# Fitting a minibinder to an ATP-cone domain

The surface covered by this 92-residue minibinder was largely helical, a patch of aliphatic and aromatic side chains with several lysines among them. It belongs to an ATP-cone domain-containing protein from the Microgenomates group. All structures and outcomes here were computed predictions, untested by experiment.

Target sequence: MYKVQKKDGTQEDFDPNKILSGVKKAGGSEEDAQKVLSEIQAWLPTAAQNNVVKALDIRTKGLEVLEQVSPEVFTKFKSYEKPPTS

Starting binder: SLAAFEEIIRRIRNPRFKRTLRRILRIAREAHENGSEEKAEEAVDAYQRFAEENAEEIANLPPEEREDAELLEQFKVQVIGLFLALFFGANQ

The predicted pose of the binder on its target:
């Protein structure tokens, strides 16, 4: 249904299973993973234009939700530190 | 960052752990450089297998290798953090 537009201009389908598996791989419970997915999916209609959502917008929202739902998992993301330029 | 991985490996005392983490870092570096979520997931899976296969040894480390357990946990956090960074579309 929704498409994700990446920084390089390519698009891919929004994949809810990625969210579930990602949270669980990071040590989150199935319950936490479902909460994160549910909140992102509820937000998608407000963020999308013609069913397309920018990857950066999903990133911002996903981190916001993760911090609220699973602070332990969020801490792992935060400790990695993004490079200034890749 | 990749520098954090390298510093953790440098501090590991057990030479077998050090070798295994270097192999995992090669996968993580490829993930970072190519923006590949799939490679980052592969790195997480590789670390998980290592941790499971060595759980008893890690729980019973000699005093001179005591810090290795914490360093392994720090390495785990970095690999998962890399995966999450790519997963949430953090590629520039």
């Amino acid at each position: 249904m929704y498409k994700v537009q990446k920084k390089d201009g390519t698009q891919e389908d929004f994949d809810p299973n990625k969210i579930l598996s990602g949270v669980k791989k990071a040590g989150g419970s199935e319950e936490d993973a479902q909460k994160v997915l549910s909140e992102i999916q509820a937000w998608l209609p407000t963020a999308a234009q013609n069913n397309v959502v920018k990857a950066l917008d999903i990133r911002t929202k996903g981190l916001e939700v993760l911090e609220q739902v699973s602070p332990e998992v969020f801490t792992k993301f935060k400790s990695y530190e993004k490079p200034p330029t890749s | 960052s990749l520098a954090a991985f390298e510093e953790i490996i440098r501090r590991i005392r057990n030479p077998r752990f050090k070798r295994t983490l270097r192999r995992i870092l090669r996968i993580a570096r490829e993930a970072h450089e190519n923006g590949s979520e799939e490679k980052a997931e592969e790195a997480v899976d590789a670390y998980q297998r290592f941790a499971e296969e060595n759980a008893e040894e890690i729980a019973n480390l000699p005093p001179e290798e005591r810090e290795d357990a914490e360093l392994l946990e720090q390495f785990k956090v970095q690999v998962i953090g890399l995966f999450l960074a790519l997963f949430f579309g953090a590629n520039q």

At the start, the binder's fourth helix made most of the contacts, while acidic residues on its third helix paired with target Lys18 and Lys25. Each mutant was made from the running best and compared with it.

## Along the fourth helix

The first mutant, I80Q with A85N, was a far better predicted binder than the starting design. Binder Gln80 lay against target Ala26 and Lys76, as isoleucine had, and added a hydrogen bond to that lysine. Binder Asn85 kept alanine's contacts with target Phe77 and Tyr80, reached Glu81, and hydrogen-bonded to the Phe77 backbone.

Both amides thus found polar partners without sacrificing packing, which probably outweighed a lost salt bridge between binder Glu37 and target Lys18. Neither edit could take the credit alone, and both were carried forward.

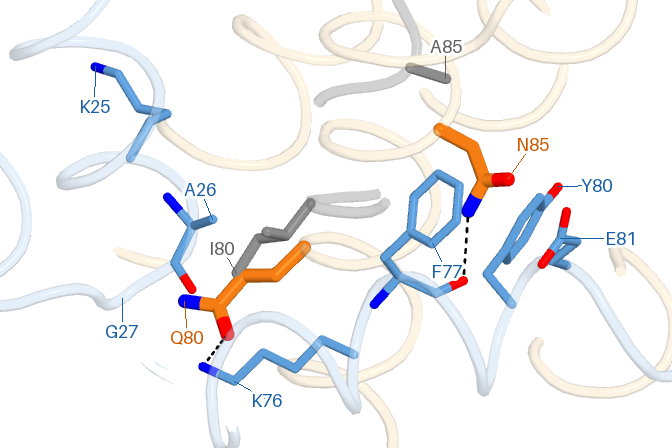
I80Q and A85N are shown near target Ala26, Lys76, Phe77 and Tyr80, with old side chains gray, new ones orange and target residues blue. The close-ups each come from a single predicted structure, whose polar contacts are dashed; the text follows the consensus of the predictions, so the two can differ.

F88L gave a poorer predicted binder and was dropped. The ring of binder Phe88 had spanned target Gly62, Leu63 and Leu66, whereas leucine reached only Leu63. Binder Leu84 picked up target Leu66 but let go of Lys76. Leucine was apparently too small to cover this nonpolar patch.

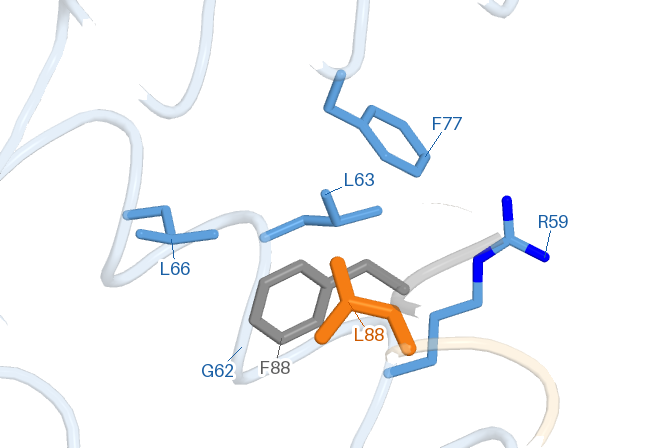
F88L is shown beside target Gly62, Leu63 and Leu66.

With V77I and L84V, predicted binding was essentially unchanged, and the running best stood. Binder Ile77 only grazed target Lys76, where valine had packed. Binder Val84 lost target Val73 but held Ala26, Lys76 and Phe77, perhaps enough to stand in for leucine.

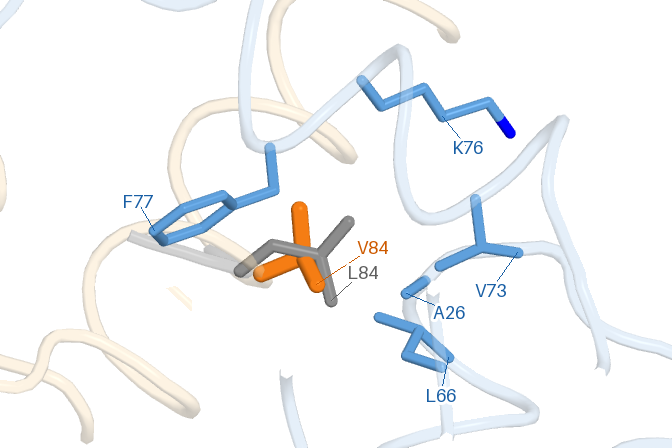
L84V appears among target Ala26, Val73, Lys76 and Phe77.

The F87Y mutant was a far poorer predicted binder and was discarded. Binder Phe87 had rested on target Lys18 and Gly22, with a backbone hydrogen bond to Arg59. Tyrosine merely skimmed target Lys18, Ser21 and Gly22, and binder Phe88 lost target Leu63. A ring lying close against a helix at a glycine may have no room for an added hydroxyl.

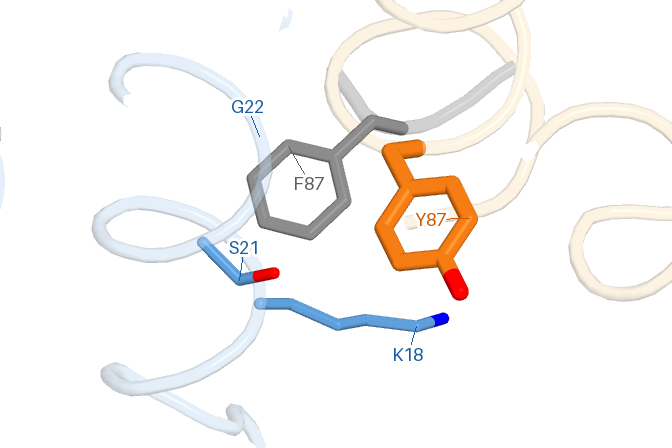
F87Y is shown near target Lys18, Ser21 and Gly22, with the old binder laid onto the new pose.

L82M made neither a better nor a poorer predicted binder and was not kept. Methionine leaned on target Tyr80 just as leucine had, suggesting that either hydrophobic side chain suited the ring.

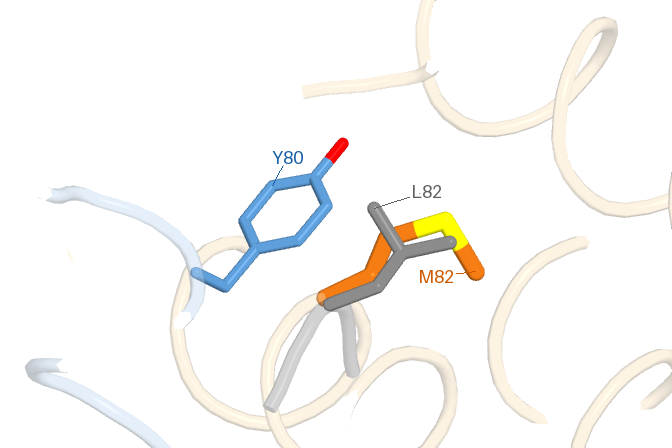
L82M is drawn next to target Tyr80.

Combining G81I with F88L produced a far poorer predicted binder, which was set aside. Binder Ile81 pressed on target Lys76 and Tyr80, which glycine had hardly touched, while binder Val77 and Gln80 lost their packing against that lysine. Binder Leu88 met target Leu63 and Phe77 but again missed Gly62 and Leu66. Since F88L alone had cost less, the bulk at binder position 81 probably added harm by displacing its neighbors.

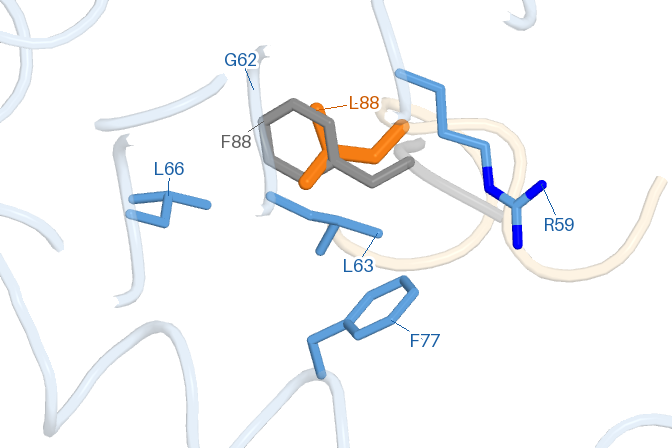
F88L appears with target Gly62, Leu63, Leu66 and Phe77.

## The chain ends and the polar contacts

S1W with A90V was a much poorer predicted binder, and neither edit was retained. Binder Trp1 settled against target Tyr80 and binder Val90 against target Leu56, where the smaller originals had made only glancing contact. These added contacts did not explain the result.

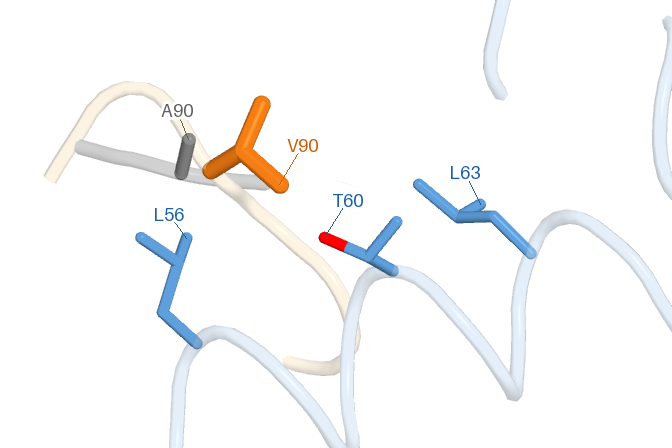
A90V is shown near target Leu56, Thr60 and Leu63.

V77N yielded a better predicted binder and became the running best. Valine and asparagine both lay against target Lys76, so the contacts offered no clear cause. A polar side chain may simply have been more comfortable beside a charged lysine.

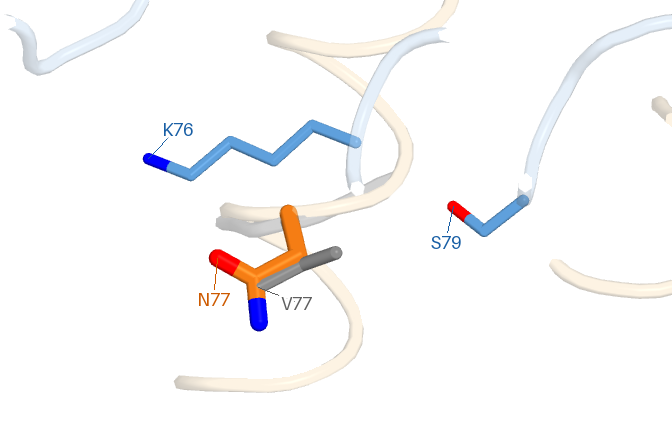
V77N is drawn with target Lys76 and Ser79.

The mutant carrying N85I and Q92W was a far poorer predicted binder and went no further. Binder Ile85 still touched target Phe77, Tyr80 and Glu81, but its hydrocarbon side chain could not replace asparagine's hydrogen bond to the Phe77 backbone. Binder Gln92 had formed a backbone hydrogen bond with target Lys7, whereas tryptophan found no lasting partner. Either loss could have mattered.

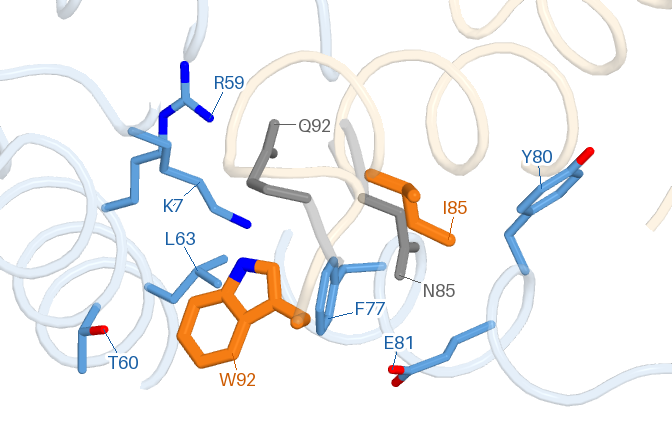
N85I and Q92W appear with target Lys7, Phe77, Tyr80 and Glu81.

Pairing N77S with N85A also made a far poorer predicted binder, leaving the running best in place. Binder Ser77 scarcely reached target Lys76, and binder Ala85 lost both the hydrogen bond to target Phe77 and the contact with Glu81. That again suggested a role for binder Asn85, although the serine could have shared the blame.

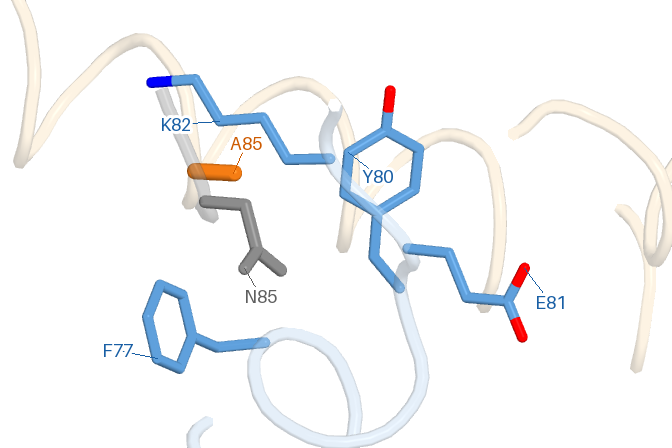
N85A is shown beside target Phe77, Tyr80 and Glu81.

N91Y gave a better predicted binder and was carried forward. Asn91, in the binder's terminal loop, had had no stable hold on the target. Tyrosine nestled against target Lys18, Ala55, Ile58 and Arg59, with a backbone hydrogen bond to Arg59. Binder Phe88 also gained target Phe77, and the backbones of binder Gln92 and target Lys7 formed a hydrogen bond. The large ring seemed to anchor a loose tail, using nonpolar surface that can include the stems of lysine and arginine.

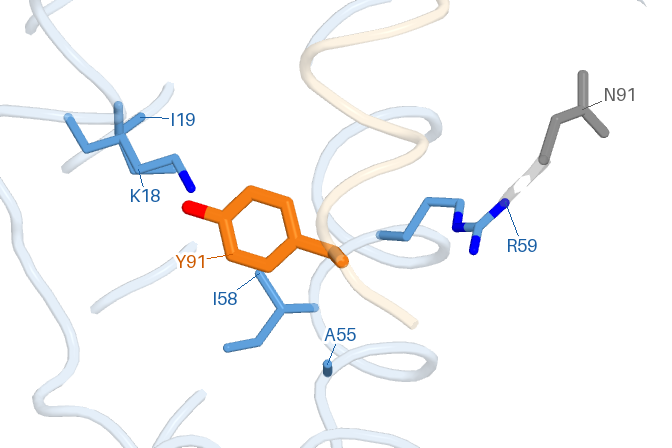
N91Y is shown among target Lys18, Ala55, Ile58 and Arg59, with the old binder overlaid on the new pose.

L2V left predicted binding about the same and was not adopted. Leu2, on the binder's first helix, had only brushed target Tyr80, so there was probably little to lose when valine made no persistent contact. Binder Ser1 gained a contact with target Glu81, to no evident benefit.

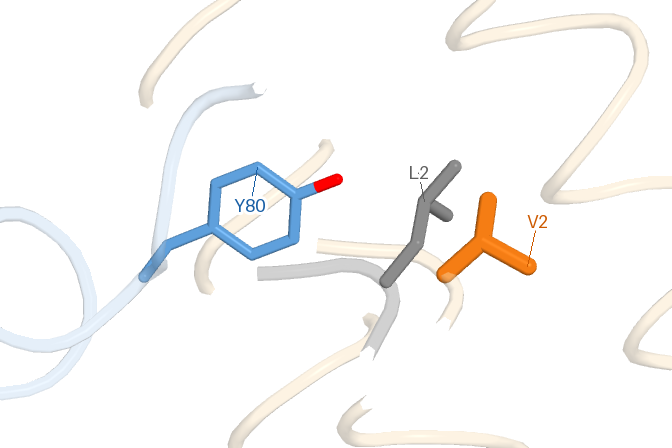
L2V is drawn alongside target Tyr80.

## Around the target's lysines

E41Q with Q78M was a comparable predicted binder, so the running best stayed. Binder Glu41 had packed against target Lys25 and formed a salt bridge with it, and glutamine did neither. Binder position 78 remained at the fringe of target Tyr80. The salt bridge looked dispensable, possibly because binder Asp45 also paired with that lysine.

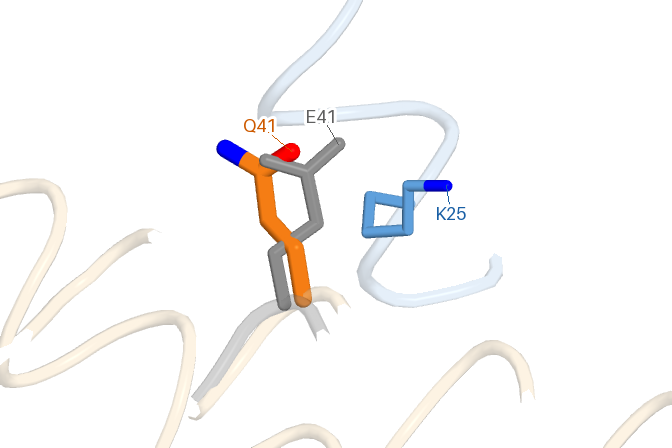
E41Q is shown with target Lys25.

Q80S resulted in a poorer predicted binder and was rejected. Serine retained the contact with target Ala26 but lost glutamine's packing and hydrogen bond with Lys76. Polarity alone seemed insufficient without the length to reach the lysine.

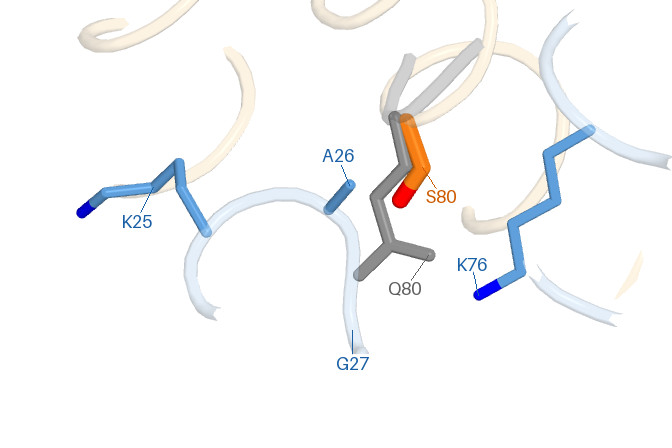
Q80S appears near target Ala26 and Lys76.

Together, N85A and Y91N made a far poorer predicted binder, and both were dropped. Binder Ala85 gave up the hydrogen bond to target Phe77, while binder Asn91 lost all of tyrosine's contacts. The accompanying gains at binder Phe88 and Gln92 vanished too. Tyrosine had helped on its own, so its removal likely explained part of the fall.

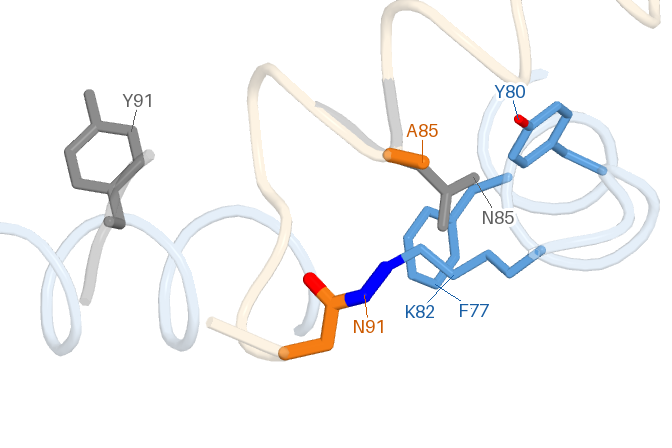
Y91N and N85A are shown with target Phe77, Tyr80 and Lys82, the old binder superimposed on the new pose.

The Q80K mutant was a far poorer predicted binder and was not kept. Lysine still lay against target Ala26 and Lys76, but it replaced glutamine's hydrogen bond with a positive charge close to another. Repulsion could explain why it fared worse than serine.

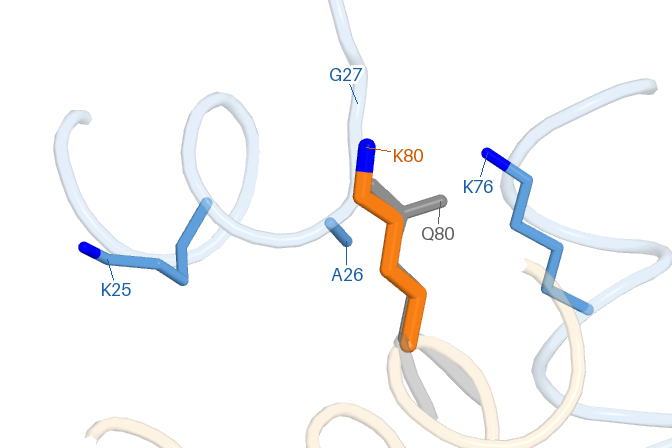
Q80K is drawn beside target Ala26 and Lys76.

N77D came out level with the running best in predicted binding and did not replace it. Aspartate kept asparagine's contact with target Lys76 and added a salt bridge. The cost of stripping water from the charges may have offset their attraction.

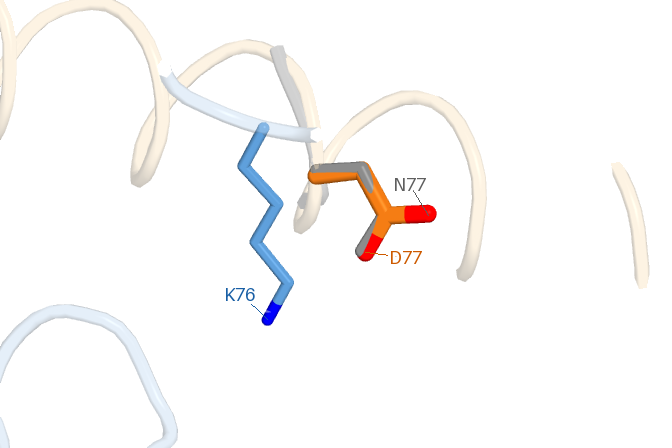
N77D is shown next to target Lys76.

## The whole interface

The best design overall carried V77N, I80Q, A85N and N91Y. It was a far better predicted binder than the start, with a confidently modelled interface.

Final binder: SLAAFEEIIRRIRNPRFKRTLRRILRIAREAHENGSEEKAEEAVDAYQRFAEENAEEIANLPPEEREDAELLEQFKNQVQGLFLNLFFGAYQ

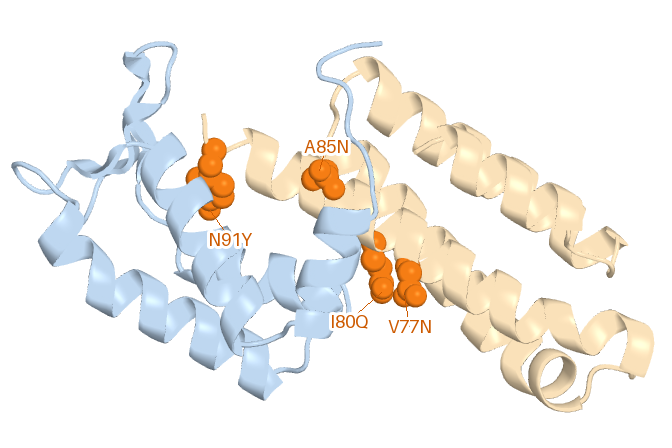
The final complex shows the target in pale blue and the binder in pale orange, with side chains changed from the start as orange spheres.

The predictions favored an interface carried by the binder's fourth helix and tail. Aromatic rings suited the nonpolar surface: binder Phe87 over target Gly22, binder Phe88 across target Gly62, Leu63 and Leu66, and binder Tyr91 against target Ala55, Ile58 and Arg59. Amides suited the polar partners, with binder Gln80 bonding to target Lys76 and binder Asn85 to the backbone of target Phe77, though Asn85 was never tested alone. Binder position 77 did equally well with asparagine or aspartate, and positions 82 and 84 tolerated the hydrophobic swaps tried.

Individual salt bridges appeared to count for little. On the binder, the predictions argued against a hydroxyl on the ring at 87, a smaller side chain at 88, a short or positive one at 80 and, less certainly, bulk at 81 or loss of the hydrogen bond at 85.